A tyrosine near the start of the chain marks this site on the putative N-acetyltransferase YsnE from Eubacteriales, shown here as what may be a single domain. It lies on a strand with a helix alongside, and a 67-residue minibinder is modelled against both. Every structure here is computed, and every verdict on binding comes from a prediction about the interface rather than a measurement.

Target: MKIAYEYVKIPNNDFVLLCSLLDEHLNDIVGGEIQRSQYLQYNLTDNIHDIVIAYEIKEGEKIPVGCGSFKRYIPEEGEGNLKETAEIKRMFIKEELRGYGIGKEILSVLENKAKEQAFRKIILETGRPLAAAMKLYMKFGFHIINNYGQYKDMNDSVCMEKKL

Starting binder: GSNINFYLEIDKDKKINILRVKGKEVTIDMKKYKTVEERKAHLREQLPDLSDEDFQSVLTFLKVFLQ

Folding the sequences together gives this model.
Amino acid sequence: MKIAYEYVKIPNNDFVLLCSLLDEHLNDIVGGEIQRSQYLQYNLTDNIHDIVIAYEIKEGEKIPVGCGSFKRYIPEEGEGNLKETAEIKRMFIKEELRGYGIGKEILSVLENKAKEQAFRKIILETGRPLAAAMKLYMKFGFHIINNYGQYKDMNDSVCMEKKL
Amino acid sequence: GSNINFYLEIDKDKKINILRVKGKEVTIDMKKYKTVEERKAHLREQLPDLSDEDFQSVLTFLKVFLQ
């Protein structure tokens, strides 16, 4: 299996496609668009400027199979501990491509890019039903924290951090 | 900061096969260049037109794969 990684500073069509696949997958888990509308409001790609896209190379074709990104987190009042923090967004690997280390490699690139930009920690939110995602983040060295920002009122959200 | 895009193809052993940056395609024989510092020096020679800032950005992107 041949894998390629692309690092881009602006969302492109491949990233948008993968984000739509992620949204479709989340709709299936969380119970459809009406029940998921709360999450759609917070999953927009605005202000994302650090993006990794993974491709499978088959017969000379480059097929998007996964992505991850980060943006600068803007702390809310009382969140002084989240200054200089990058928020991971839009982590997704197609189910058939999981278990090959692609997610770990995406996270490693994002972490190194966040360090280069002088961020002191990375944070993320994931859903409690997404056990495979939780396993990846725990193995990568994230630990659970109190929910931050918009996730404070979201029952199925689990927030995590890793110090850089 | 650096605003350039990178493309990296790895082989089945997760070694660098092809790097593309700013229209240049670069390869590195990871068996010939055995240390991280030798690999960085080879990449610098192959990308002489990149600014120091852009080259450092390439190295940060490649860090996982240069070992």

The binder's first strand pairs with target Ile3, Tyr5 and Tyr7 through backbone hydrogen bonds, while its second helix lies along the target helix from Glu105 to Glu116. Each variant is built on, and compared with, the best design so far, called the incumbent. Edited residues always belong to the binder.

What does Phe6→Asn + Tyr7→Phe + Leu8→Lys do to the first strand? Binder Phe6 pairs with and packs against target Tyr7, binder Tyr7 touches target Ala4, and binder Leu8 pairs with target Tyr5.

Result: The variant underperforms badly in silico, with no reliable binding pose. Making two hydrophobic positions polar may destabilize the strand, though the edits cannot be separated.

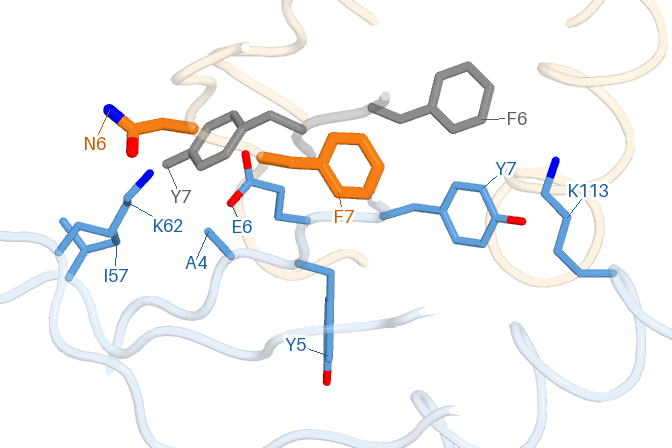
Tyr7→Phe and Phe6→Asn, overlaid on the earlier pose near target Ala4, Tyr5 and Tyr7, with old side chains gray, new ones orange and target residues blue. Each close-up shows one of several predicted models, with close polar atoms joined by dashes; some don't hold up in repeat predictions, and the text doesn't count them.

How does Tyr7→Phe + Thr60→Val fare? Binder Tyr7 rests on target Ala4, while Thr60 lies against target Asn112, Lys113 and Glu116 and hydrogen-bonds to the last.

Result: Predicted affinity increases, and this becomes the incumbent. Phe7 touches target Ala4, Glu6, Tyr55 and Lys62, and Val60 keeps its packing without the hydrogen bond. Binder Glu9, Ile10 and Asp11 find new packing partners as Lys14 loses contacts. Shedding the ring's hydroxyl may let the strand settle differently, but either edit could be responsible.

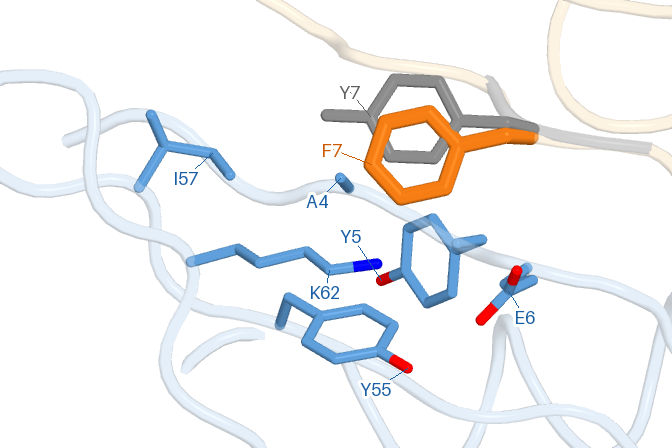
Tyr7→Phe beside target Ala4, Glu6, Tyr55 and Lys62.

What follows from Asp13→Glu? This loop aspartate only grazes target Met1.

Result: The predicted effect is positive, and Glu13 is carried forward. It makes no lasting target contact, and binder Asn5 loses a hydrogen bond to the backbone of target Lys9, so the contacts do not explain the gain.

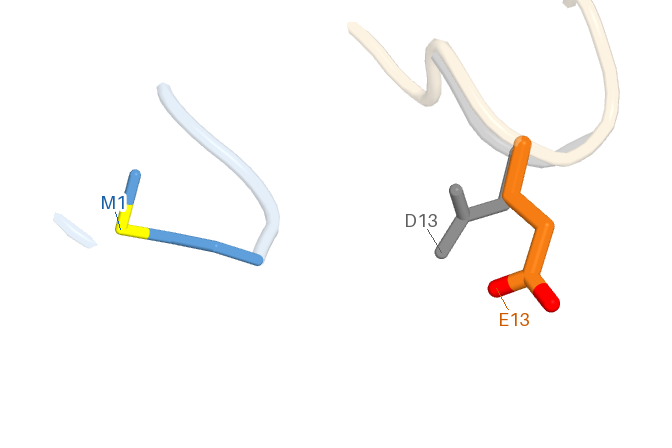
Asp13→Glu near target Met1.

What happens with Phe65→Ser? The ring on the binder's helix packs against target Tyr5, Glu105 and Val109.

Result: The variant scores far below the incumbent and has no dependable pose. A small polar serine probably cannot fill the space between the target's strand and helix.

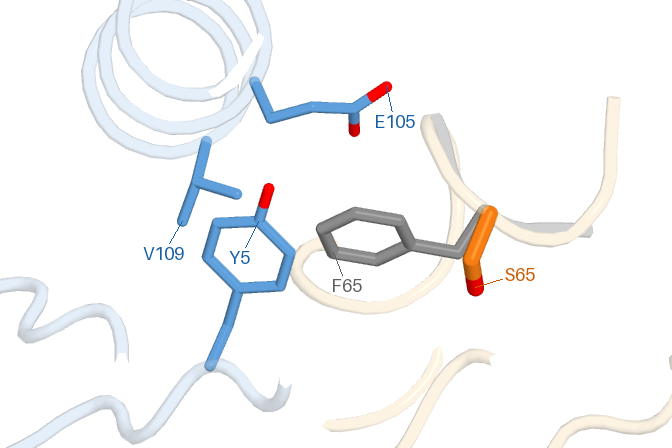
Phe65→Ser beside target Tyr5, Glu105 and Val109.

How does Asn5→Lys + Phe6→Ile + Val60→Ser compare? Asn5 touches target Val8, Phe6 lies on target Tyr7, and Val60 meets target Asn112, Lys113 and Glu116.

Result: Predicted affinity is essentially unchanged, and the incumbent stays. Lys5 forms a salt bridge with target Glu6, Ile6 preserves the pairing and packing, and Ser60 hydrogen-bonds to target Lys113 and Glu116. Position 6 apparently need not be aromatic, though gains and losses could be cancelling.

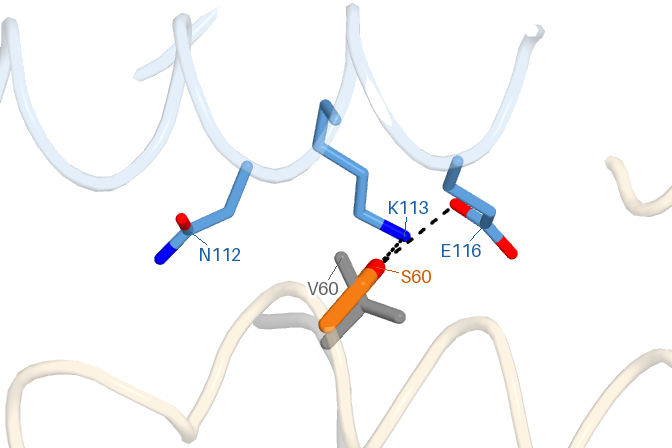
Val60→Ser beside target Asn112, Lys113 and Glu116.

What comes of Leu8→Ser + Ser57→Thr? Leu8 pairs with the backbone of target Tyr5, and Ser57 hydrogen-bonds to target Lys113 through both backbone and side chain.

Result: The pair is computed to be strongly unfavorable, leaving no trustworthy pose. Both variants that replace Leu8 with a polar residue have fared this way, which casts suspicion on that position without clearing Thr57.

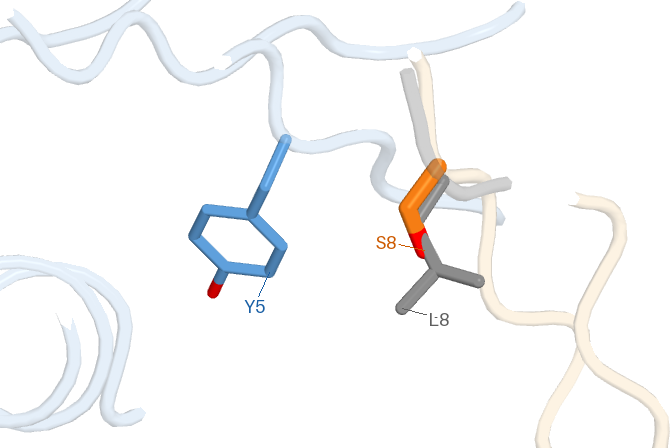
Leu8→Ser, overlaid on the earlier pose near target Tyr5.

What does Val60→Thr do alone? Valine packs against target Asn112, Lys113 and Glu116, and threonine is the starting residue.

Result: The variant scores level with the incumbent, which is retained. Threonine keeps the packing and restores the hydrogen bond to target Glu116, perhaps only replacing a bond to water. This suggests that Tyr7→Phe supplied the earlier gain of Tyr7→Phe + Thr60→Val.

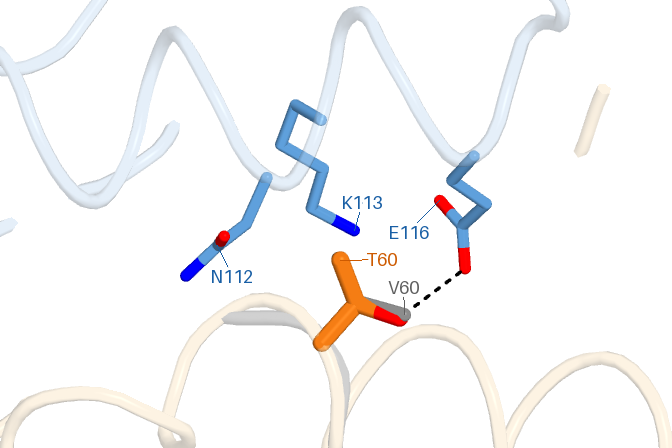
Val60→Thr beside target Asn112, Lys113 and Glu116.

What is the effect of Ser57→Lys? The serine's hydroxyl and backbone both engage target Lys113.

Result: Predicted affinity decreases. Only the backbone hydrogen bond survives. Losing the hydroxyl and bringing a positive charge near target Lys113 are both plausible costs.

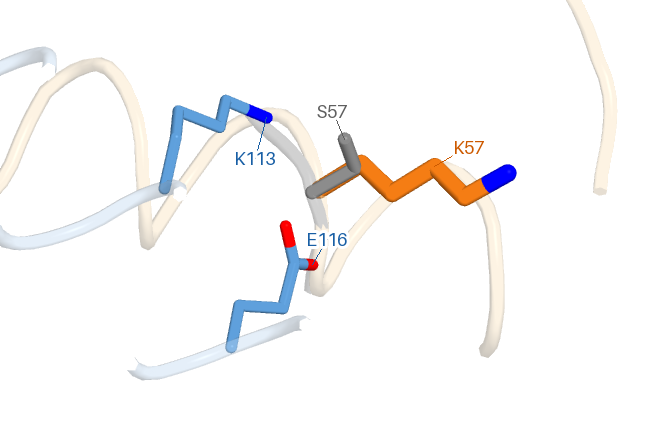
Ser57→Lys near target Lys113 and Glu116.

How does the binder's helix respond to Val60→Ser + Val64→Tyr? Val60 contacts target Asn112, Lys113 and Glu116, and Val64 sits on target Ser108.

Result: The predicted effect is neutral, so neither edit is kept. Ser60 packs only on target Glu116, while Tyr64 spreads over target Lys104, Glu105 and Ser108. There seems to be room for a ring here, but the pair brings no net benefit.

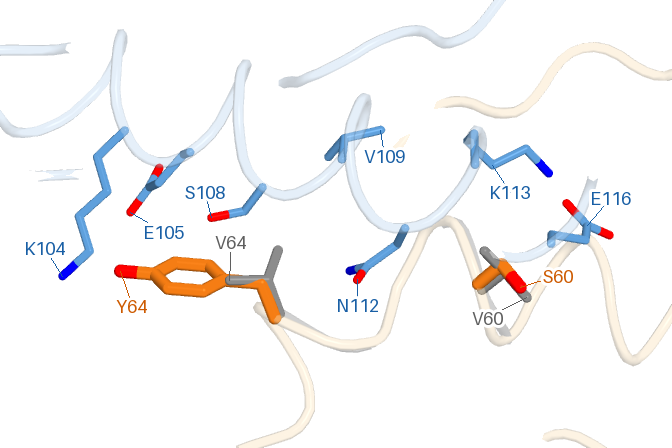
Val64→Tyr and Val60→Ser along the target helix from Lys104 to Glu116.

Where does Ile10→Asp + Val64→Ile lead? Ile10 pairs with target Ile3 and packs on target Tyr5, while Val64 touches target Ser108.

Result: The variant falls far below the incumbent in silico. The pose shifts: Asp10 merely brushes target Tyr7, and Ile64 has no stable contact. Aspartate, charged and poorly suited to strands, is the likelier cause, although it is not tested alone.

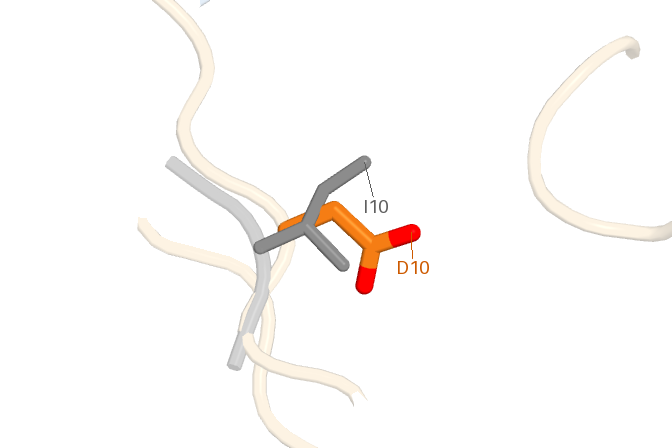
Ile10→Asp, with the old binder overlaid on the new pose and no target residue near enough to draw.

What about Leu8→Phe + Phe61→Ile? Leu8 pairs with target Tyr5, and Phe61 packs against target Tyr5, Tyr7 and Val109.

Result: The predicted effect is sharply negative. Phe8 keeps the backbone pairing, but Ile61 exchanges target Tyr5 for Lys113, and binder Ser57 and Val60 lose some hold on the target helix. Either change in shape could disturb how the binder's strand and helix sit together.

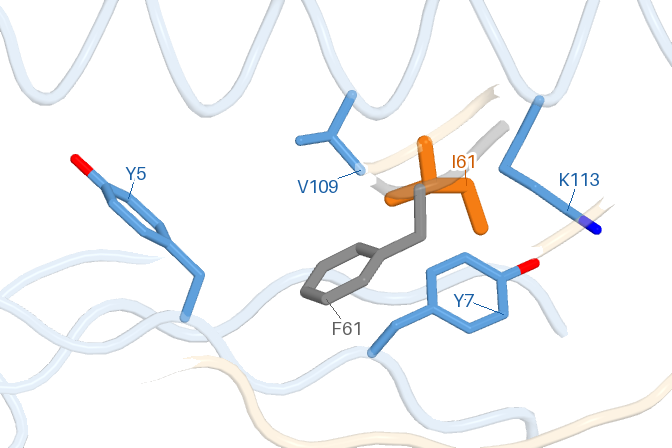
Phe61→Ile among target Tyr5, Tyr7, Val109 and Lys113.

What does Leu8→Tyr do by itself? The leucine's only steady target contact is its backbone bond to Tyr5.

Result: Predicted affinity drops steeply, and no convincing pose emerges. Variants with lysine, serine, phenylalanine or tyrosine here have all done much worse. Target contacts do not explain this; leucine may be the right size and polarity to support the binder's own fold.

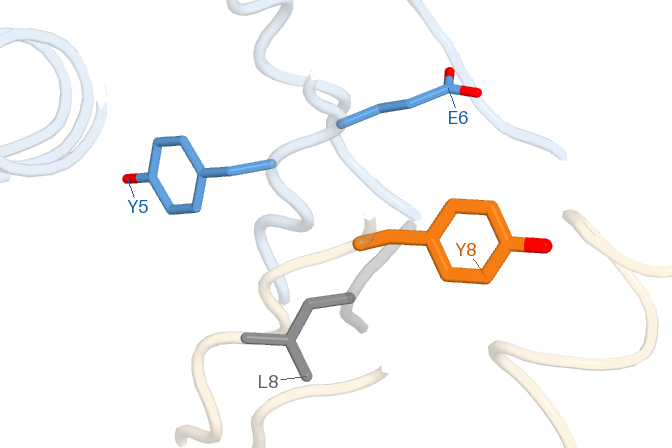
Leu8→Tyr near target Tyr5 and Glu6.

How does Phe7→Ile turn out? The binder's ring lies against target Ala4, Glu6, Tyr55 and Lys62.

Result: The variant underperforms in silico. Isoleucine keeps the first three partners but misses target Lys62. Together with the starting tyrosine, this suggests that the patch prefers a broad ring without a polar tip.

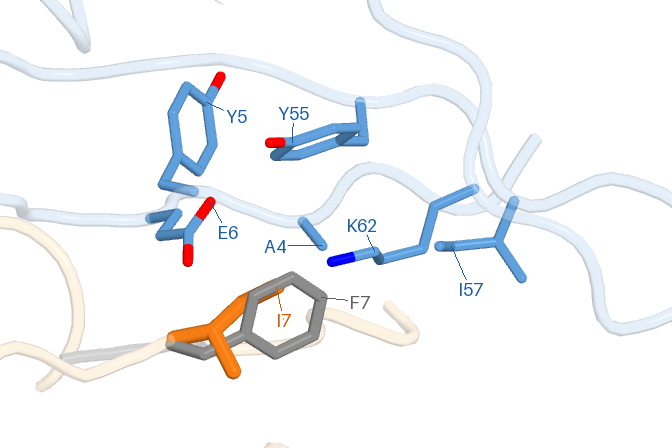
Phe7→Ile beside target Ala4, Glu6, Tyr55 and Lys62.

What happens under Asp11→Phe + Phe61→Trp? Asp11 packs against target Lys2 and forms a salt bridge with it, while Phe61 meets target Tyr5, Tyr7 and Val109.

Result: The combination is computed to be highly unfavorable, and the pose becomes uncertain. Tryptophan may overfill the space, the lost salt bridge may matter, or both.

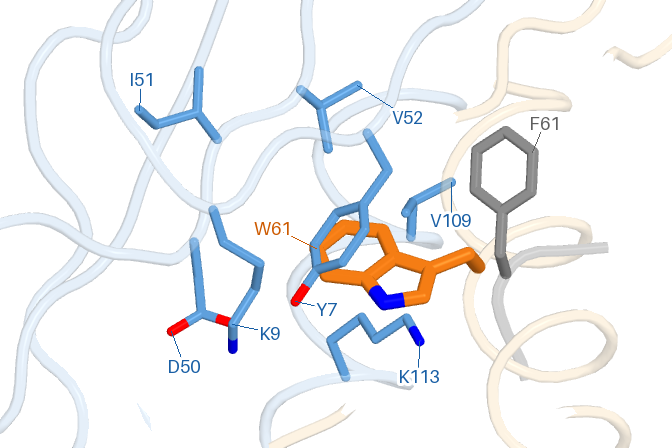
Phe61→Trp, overlaid on the earlier pose near target Tyr7, Val109 and Lys113.

How does Phe6→Met + Lys12→Tyr + Ile18→Lys perform? Phe6 pairs with and packs on target Tyr7, whereas Lys12 and Ile18 have no persistent target contacts.

Result: The variant outperforms the incumbent in silico and replaces it. Met6 keeps the old contacts, Tyr12 pairs with the backbone of target Met1 and packs on target Ile3, and Lys18 stays off the interface. Binder Asn5 regains its bond to target Lys9, and Glu9 its salt bridge to target Lys2. Longer strand pairing is a plausible reason, but no edit is isolated.

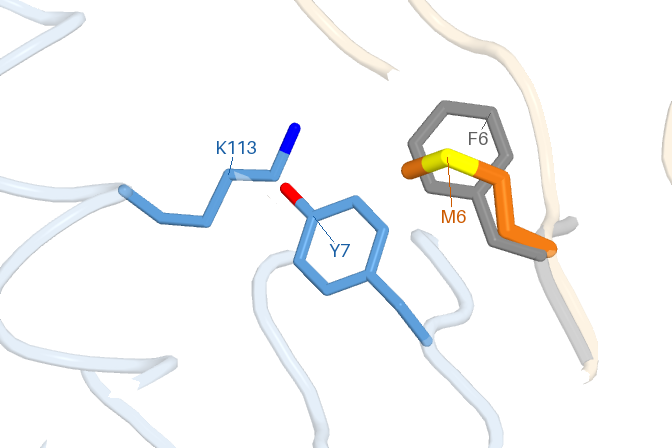
Phe6→Met beside target Tyr7 and Lys113.

What does Glu13→Asp + Val60→Ala change? Glu13 now skims target Met1, and Val60 packs on target Asn112, Lys113 and Glu116.

Result: Predicted affinity holds about steady, and the incumbent remains. Asp13 hydrogen-bonds to the backbone of target Met1, Ala60 keeps valine's partners, and binder Ser57 loses its backbone bond to target Lys113. Position 60 again appears tolerant of small residues.

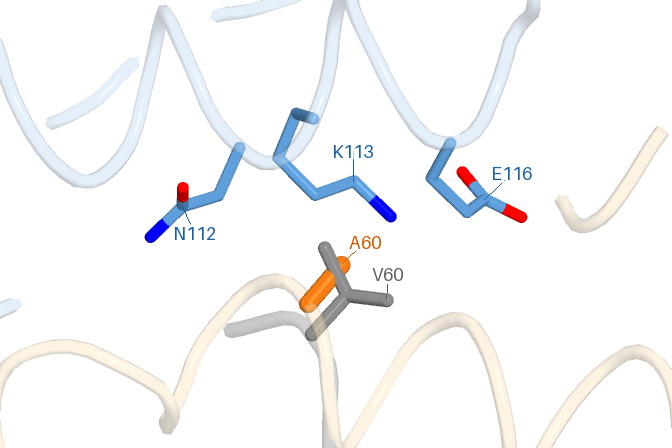
Val60→Ala beside target Asn112, Lys113 and Glu116.

The best design overall carries Phe6→Met + Tyr7→Phe + Lys12→Tyr + Asp13→Glu + Ile18→Lys + Thr60→Val. It scores far above the start, with a confidently predicted interface.

Final binder: GSNINMFLEIDYEKKINKLRVKGKEVTIDMKKYKTVEERKAHLREQLPDLSDEDFQSVLVFLKVFLQ

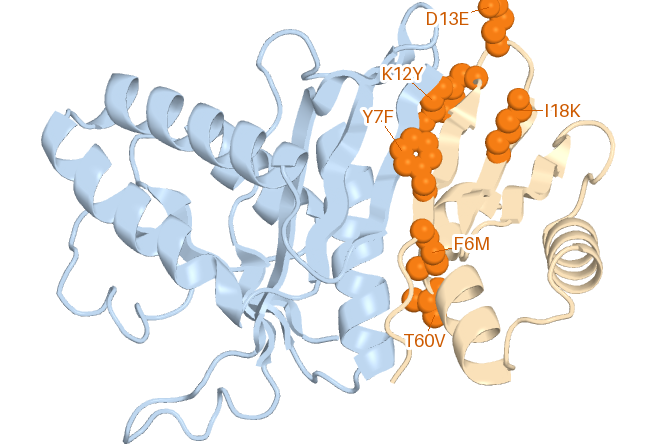
The final complex, with the target pale blue, the binder pale orange and side chains that differ from the start as orange spheres.

For this target, the predictions favor a binder strand paired with target Met1, Ile3, Tyr5 and Tyr7. That strand does best with a hydrophobic residue at 6, phenylalanine at 7, leucine at 8 and isoleucine at 10. Acids at 9 and 11 complement target Lys2, and tyrosine at 12 covers target Ile3, though their individual worth is untested.

On the binder's helix, the predictions favor phenylalanines at 61 and 65, spanning target Tyr5 and Val109, and serine at 57 facing target Lys113. Position 60 accepts small side chains, polar or not, and 64 appears to accept valine or tyrosine. The changes to avoid are replacing Leu8, shrinking Phe7 or Phe65, and placing lysine at 57. On the weaker evidence of combined edits, aspartate at 10 and resizing Phe61 are also disfavored.